# Mutating a minibinder against a NifU family Fe-S cluster assembly protein

The binder covers a surface where cysteine-bearing loops lie between a set of strands and a group of helices, with exposed tyrosines and several positively charged side chains. It belongs to a SUF system NifU family Fe-S cluster assembly protein from Lewinellaceae.

Target sequence: MDQEELNKLYDDSILQENRQPYHYGKMPDADLTLEAYNPICGDQFKLFLYTDEDSIKTAYFHGYGCAVSKASTSVLTRELEGCTIEEAKAKCRDFLNWLSEGEGAKVNAPNSWESFAAVRDFPGRLSCAQLAWETIAKEL

Starting minibinder, 69 residues: SSLTFEEIEELYDEFKEKLKEIDPEISDEEVERMFSGLLEDFLFGGFSKEEFEEELKEQVQNFADFLSD

Predicted structure:
């Protein structure tokens, strides 16, 4: 595997999200706390959601894991704010479908997802990128 | 620029010791999975040796903070 292929996975966007994650911290009085655990790579994150009825106002996350999972969770945390619960679940299902379907995907992916397309070429990192989005889709 | 096998083993042993100090019931397999993911980030993500060592320390702290909730 050459450096150009690795640069697609560890591009500037992934590295920036990992170094400056969005709302990284614990929120012990959050209205909802969800735990995401990936037994394949050992990643663990909590998502802390502050809600007003069925709308997510503020989201935080904290945990430990590889750069891909941290960056993916950071992007998700940013995108949850302003969603209703059902919008958040639908967005996460769209991300998961977009990531798994490859070039055949018909989902209109926002620019924030583009860096994760390279994960398709690295099967060991696929579950890392999916972790938090699966948690929202299945458990929120 | 790169780590020797002996340096990797020393970092792994230290990482494992610190995690087991926090959670004595953590399995060796879970420690290995966590370390392997971070080692791959170092090897493939363009991190310096010093950045990798700092990341290992940060991950131990994040593990401790995660469990304190």
């Amino acid at each position: 595997m050459d450096q150009e292929e690795l640069n697609k996975l560890y591009d500037d966007s992934i590295l920036q999200e990992n170094r400056q994650p969005y709302h990284y911290g614990k929120m012990p009085d959050a209205d909802l706390t969800l735990e995401a655990y990936n037994p394949i790579c050992g990643d663990q994150f909590k998502l802390f959601l502050y809600t007003d009825e069925d709308s997510i106002k503020t989201a935080y996350f904290h945990g430990y894991g590889c750069a891909v999972s941290k960056a993916s969770t950071s992007v998700l945390t940013r995108e949850l704010e302003g969603c209703t619960i059902e919008e958040a679940k639908a967005k996460c299902r769209d991300f998961l479908n977009w990531l798994s379907e490859g070039e055949g995907a018909k989902v209109n992916a926002p620019n924030s997802w583009e860096s994760f397309a390279a994960v398709r070429d690295f099967p060991g990192r696929l579950s890392c990128a999916q972790l938090a989005w699966e948690t929202i889709a299945k458990e929120l | 620029s790169s780590l020797t096998f002996e340096e990797i083993e020393e970092l792994y042993d230290e990482f494992k010791e610190k995690l087991k100090e926090i959670d004595p019931e953590i399995s060796d397999e879970e420690v290995e999975r966590m370390f392997s993911g971070l080692l791959e980030d170092f090897l493939f993500g363009g991190f310096s040796k010093e950045e990798f060592e700092e990341e290992l320390k940060e991950q131990v702290q994040n593990f401790a903070d995660f469990l304190s909730d």

The structures and outcomes here are all computed predictions, and none has been checked by experiment.

The binder's second helix runs past target P39, A67, R125 and Y10, while its third faces target Y24, K26 and Y64. Each round mutates the reference, meaning the best design so far, and mutations carry forward only when the variant becomes the new reference. Mutated positions are always the binder's.

## D41→Y and F44→W

What's the predicted binding verdict on D41→Y with F44→W? Unfavorable: much weaker binding. In helix 2, D41 forms a salt bridge with target R125 and hydrogen bonds with target Y10 and the A67 backbone. Tyrosine replaces these with packing, while tryptophan reaches additional target residues, including N7 and L15. The binder shifts, suggesting that the two larger rings do not fit the original arrangement.

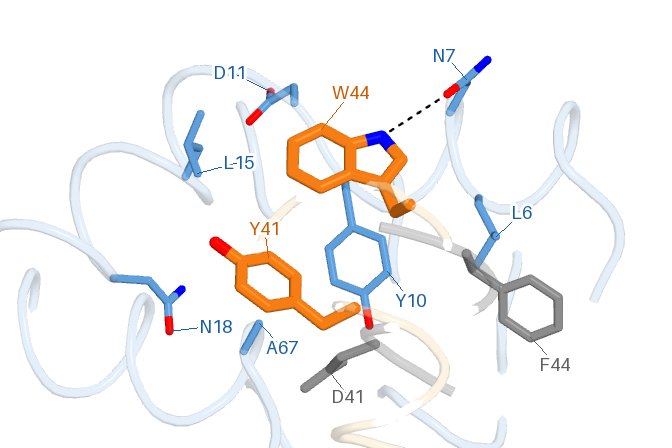
D41→Y and F44→W near target L6, Y10, L15 and A67, with old side chains gray, new ones orange and target residues blue. Only one of the repeated predictions is pictured each time, with dashes for its possible hydrogen bonds; the description keeps to bonds found in a majority of the models.

## F47→S and N62→H

What is the expected affinity change for F47→S with N62→H? A large decrease. In the reference, loop residue F47 rests against target L15, and N62 in helix 3 hydrogen-bonds to target Y24. The variant cannot be placed reliably, so its contacts offer no explanation.

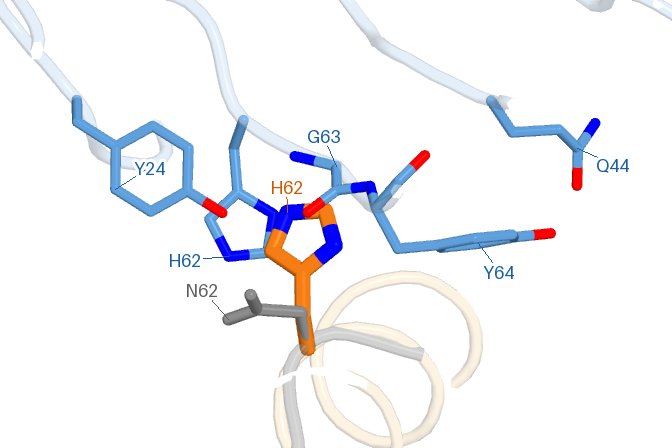
N62→H overlaid on the earlier pose, near target Y24, H62 and Y64.

## R33→K and N62→D

Does R33→K with N62→D weaken the modelled interaction? No, it tightens, and this variant becomes the reference. Lysine in helix 2 keeps the hydrogen bond to the target's P39 backbone and packs against target I40 as well as C41. Aspartate keeps the bond to target Y24 and adds one to target H62. Binder E51 also gains a salt bridge with target R19. Either mutation could be responsible.

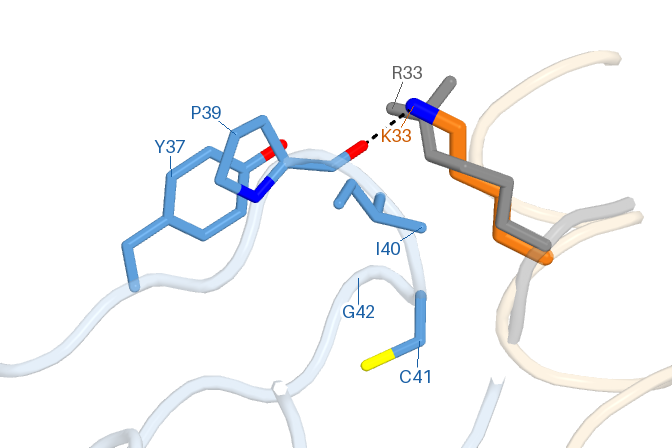
R33→K beside target P39, I40 and C41.

## D62→E and D65→Y

Rank D62→E with D65→Y against the reference: which is predicted to bind more strongly? Neither; they look equivalent. Glutamate retains the bonds to target Y24 and H62. Position 65 in helix 3 bonds to target K26 through its backbone, which may explain why it accepts tyrosine.

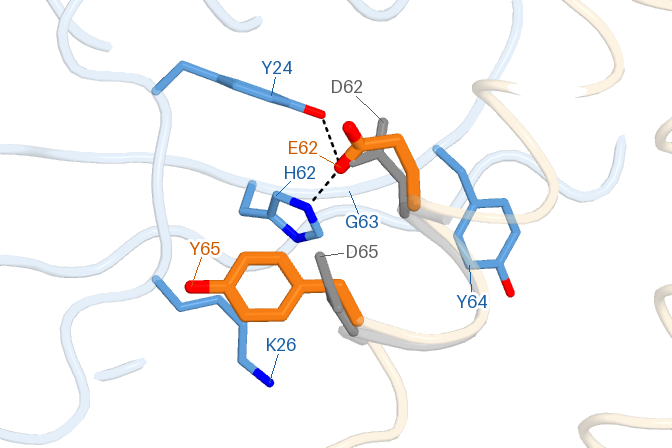
D62→E and D65→Y near target Y24, K26 and H62.

## F66→I

What's the computed verdict on F66→I? Unfavorable: far weaker binding. F66 in helix 3 lies across target Q44, F45, K46, G63 and Y64. Isoleucine no longer reaches target F45, and some distant contacts with target R125 disappear. A smaller, branched side chain probably cannot cover this patch as a flat ring does.

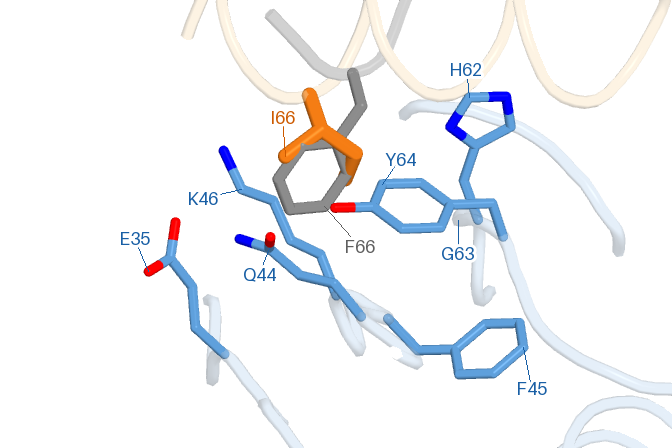
F66→I against target Q44, F45, K46 and Y64.

## G37→S and D62→N

What affinity change is expected for G37→S with D62→N? None to speak of. Serine in helix 2 adds a side-chain hydrogen bond to target R125, while asparagine keeps the bond to target Y24 but drops the one to target H62. The effects may cancel, or both may be small.

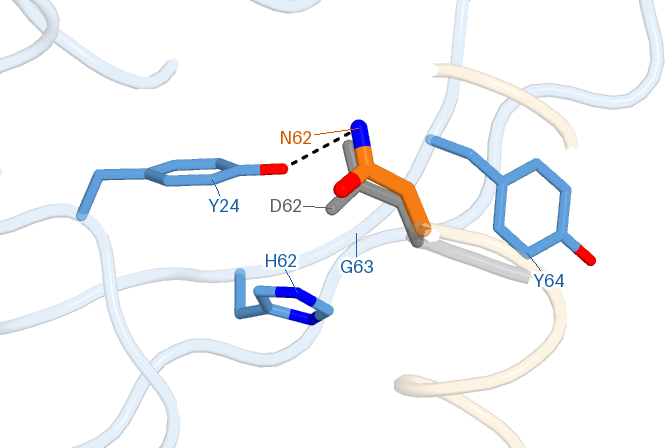
D62→N near target Y24 and H62.

## E40→N and F63→H

Is E40→N with F63→H predicted to weaken the interaction? Yes, greatly. Asparagine in helix 2 gives up the salt bridge with target R125. Histidine in helix 3 still touches target Y64 and adds a hydrogen bond to it, but is more polar than phenylalanine. Lost charge, poorer hydrophobic packing or both could be the cause.

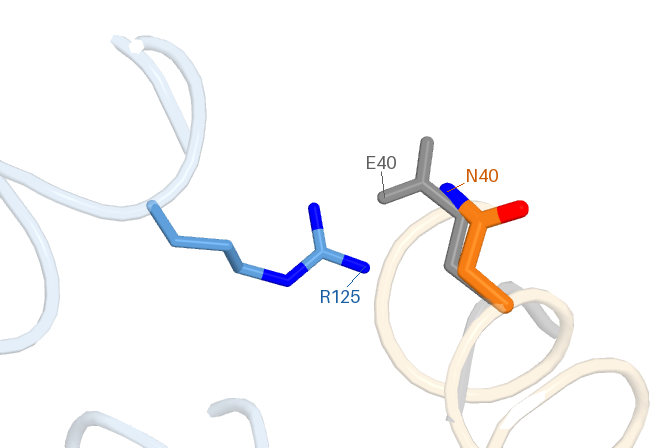
E40→N beside target R125.

## L38→D and E40→M

Which should bind more strongly, L38→D with E40→M or the reference? Neither is predicted to lead. Position 38 in helix 2 only grazes the target near G65, before and after. Methionine loses the salt bridge with target R125, while binder E58 gains one with target K70. The E40 bridge therefore seems dispensable, or at least replaceable.

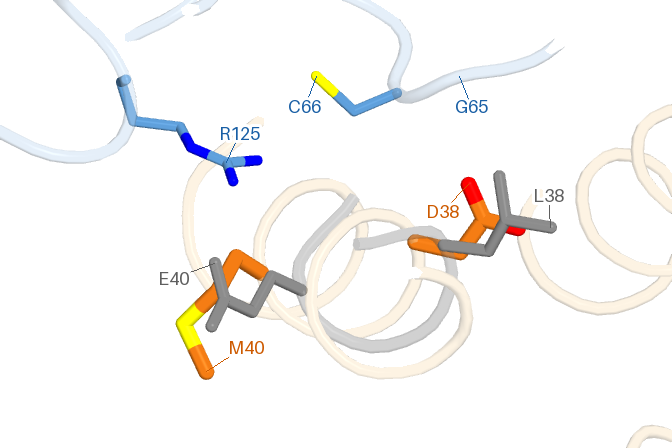
L38→D and E40→M near target G65, C66 and R125.

## F44→D and F66→W

What's the modelled binding verdict on F44→D with F66→W? Indifferent: no real change. Aspartate stays against target L6 and pairs with target R125, although binder G37 loses its bond to that arginine. Tryptophan covers the same patch as F66 and extends to target E35, consistent with a site that suits aromatic rings.

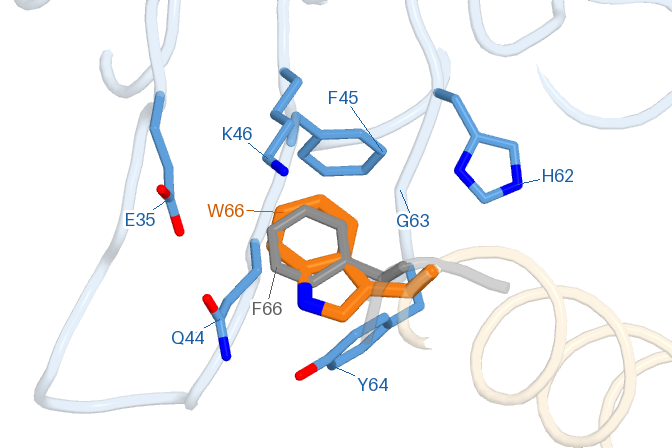
F66→W against target E35, Q44, K46 and Y64.

## F44→L and F47→Y

How is affinity expected to change with F44→L and F47→Y? Hardly at all. Leucine maintains contact with target L6 and also meets Y10, whereas tyrosine merely brushes target L15, where F47 packs. Position 44 does not appear to need a ring.

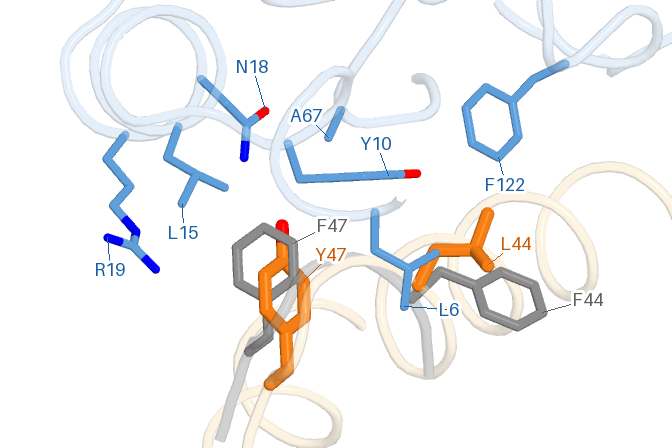
F44→L and F47→Y near target L6, Y10, L15 and R19.

## E40→K and F66→Q

Does E40→K with F66→Q weaken the computed interaction? Yes, severely, and no dependable binding arrangement emerges. Lysine puts a positive charge where glutamate pairs with target R125, and glutamine removes the ring lying on target Q44 and Y64. Repulsion and lost packing are both plausible.

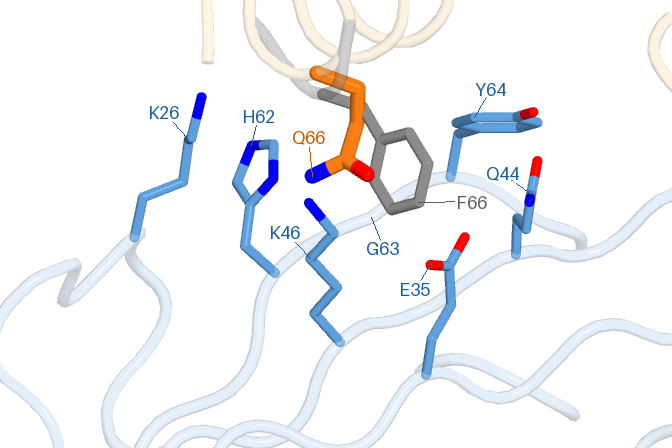
F66→Q overlaid on the earlier pose, near target Q44, K46 and Y64.

## G45→A and D62→R

Rank G45→A with D62→R against the reference: which has the stronger predicted binding? The reference, by far. G45 in helix 2 skims target Y10 and L15, while D62 bonds to target Y24 and H62. A long, positive arginine may be unwelcome near target K70, but the variant's placement is too uncertain to tell.

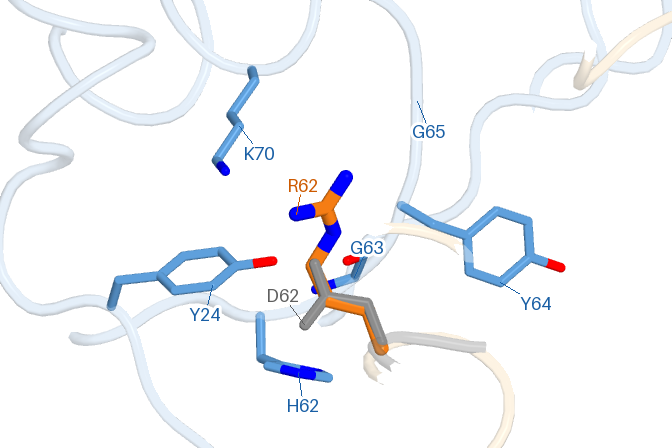
D62→R overlaid on the earlier pose, near target Y24, H62 and K70.

## F63→G

What's the predicted verdict on F63→G? Unfavorable: much weaker binding, with no trustworthy placement on the target. Glycine removes the ring that rests on target Y64 and is also poor at holding a helix, so both the interface and the binder's fold may suffer.

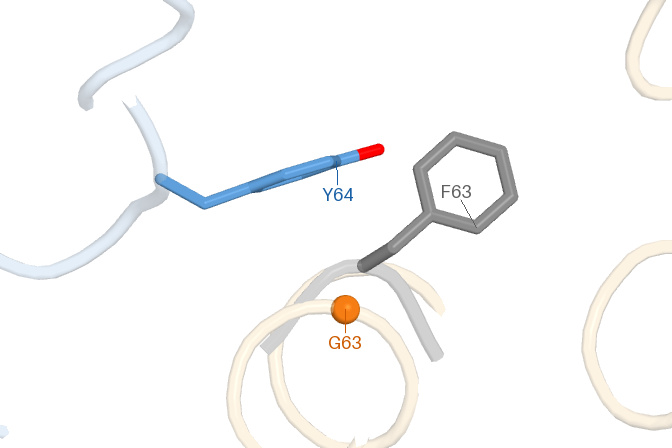
F63→G beside target Y64.

## F44→G and L67→K

What is the expected affinity change for F44→G with L67→K? An increase, making this the new reference. Position 44 trades packing on target L6 for a backbone hydrogen bond to target Q3. Position 67 in helix 3 has no lasting target contact as either residue. These contacts do not clearly explain the gain, and neither mutation can be credited alone.

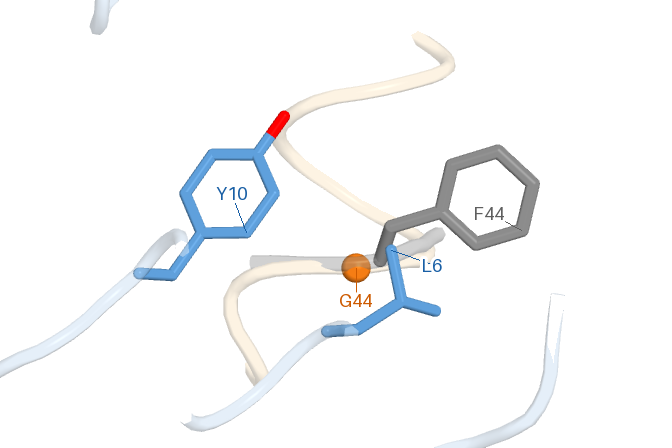
F44→G near target L6 and Y10.

## E30→P and E51→Q

Does E30→P with E51→Q weaken the modelled interaction? Yes, it does. Proline in helix 2 removes the hydrogen bond to target Y37, and binder G44 loses its bond to target Q3. Position 51 in helix 3 makes no consistent contact in either design, so position 30 is the likelier cause, though it is not isolated.

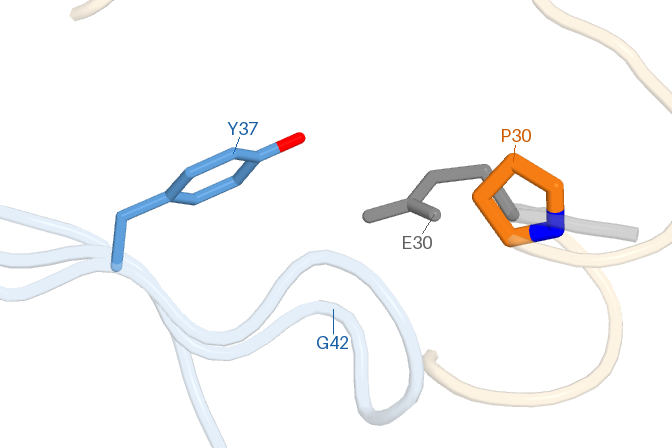
E30→P near target Y37 and G42.

## K33→R and D62→E

Which is predicted to bind more strongly, K33→R with D62→E or the reference? The reference. Arginine makes the same contacts as lysine with target P39 and C41. Glutamate swaps the bond to target H62 for a salt bridge with target K70, and bonds to target Y37 and Q3 vanish elsewhere. Since D62→E is tolerated alongside D65→Y, lysine may be preferable at 33.

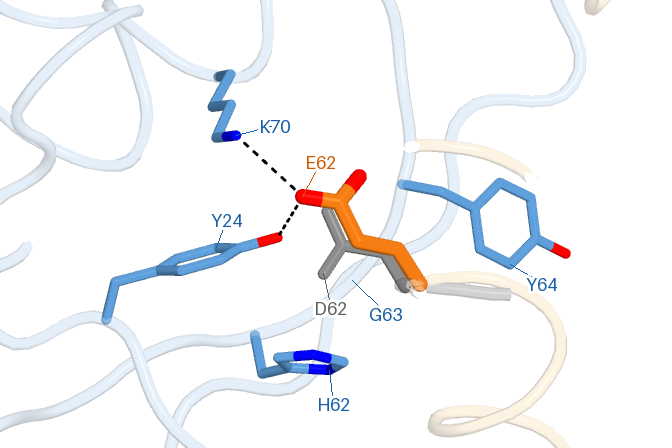
D62→E near target Y24, H62 and K70.

## E30→D and F66→W

What's the computed verdict on E30→D with F66→W? Unfavorable: weaker binding. The shorter aspartate loses the bond to target Y37, and binder G44 again lets go of target Q3. Tryptophan keeps the F66 contacts, as in its earlier, neutral round, which suggests that glutamate's reach matters at 30.

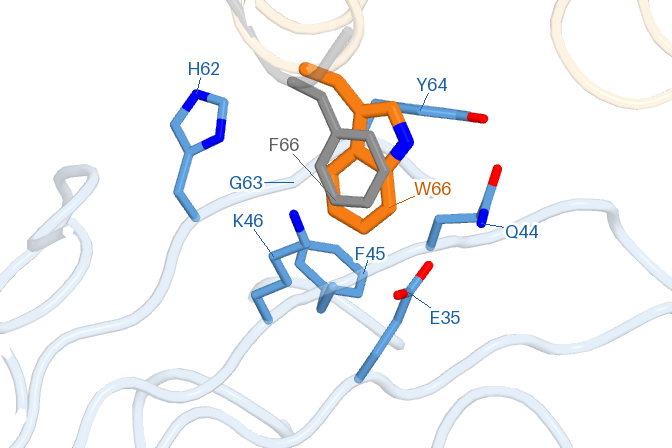
F66→W beside target E35, F45, K46 and Y64.

## D65→E

What affinity change is expected for D65→E? None of note. Glutamate preserves the backbone bond to target K26, packs against target K26 and H62, and hydrogen-bonds to that histidine. As with tyrosine here, extra contacts bring no evident benefit.

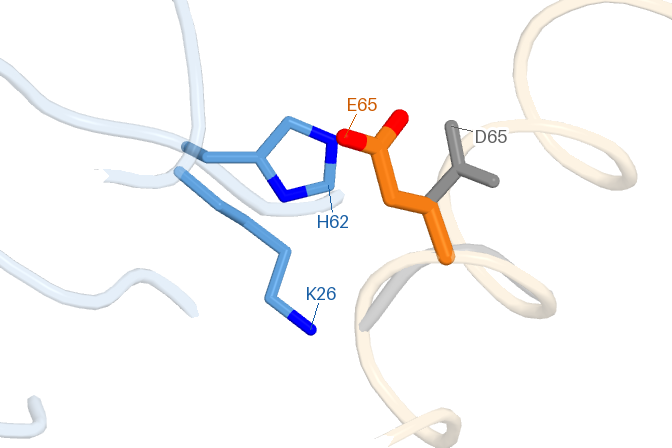
D65→E near target K26 and H62.

## G45→F

Is G45→F predicted to weaken the interaction? No, it tightens, and the variant becomes the reference. Where glycine hardly reaches the target, phenylalanine packs against target Y10, I14, L15 and A67. Binder D41 loses its contacts with target Y10 and R125, while binder E55 and D62 gain salt bridges with target R19 and K70, respectively. Covering this hydrophobic patch probably helps outweigh the losses.

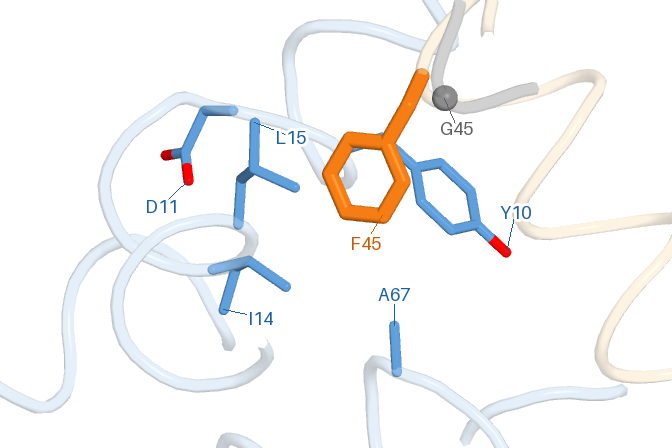
G45→F among target Y10, I14, L15 and A67.

## The resulting design

The best design overall carries R33→K, F44→G, G45→F, N62→D and L67→K. It is predicted to bind far better than the starting design, with a confidently modelled interface.

Final sequence: SSLTFEEIEELYDEFKEKLKEIDPEISDEEVEKMFSGLLEDFLGFGFSKEEFEEELKEQVQDFADFKSD

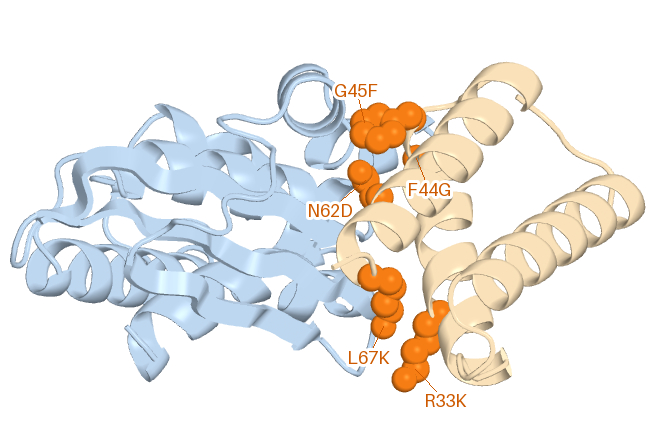
The whole final complex, with the target pale blue, the binder pale orange and side chains that differ from the start as orange spheres.

## What this target wants from a binder

The predictions favor aromatic side chains at three binder positions, each supported by a single mutation: F45 on the helical patch around target Y10 and L15, F63 against target Y64, and F66 across the target's strands. Tryptophan seems tolerable at 66, whereas isoleucine there and glycine at 63 are costly.

Evidence for the polar positions is less direct because it comes from paired mutations. It favors glutamate at 30 to reach target Y37, lysine at 33 beside target P39, aspartate at 41 against the target's A67 backbone, and aspartate at 62 near target Y24 and K70. Binder position 44 can do without a side chain, and 65 accepts varied ones, probably because its backbone makes the bond.

The predictions argue against shortening binder E30, enlarging 41 and 44 together, or making 63 or 66 polar. Variants with lysine at 40, or arginine or histidine at 62, also fare badly, although their partner mutations may share the blame.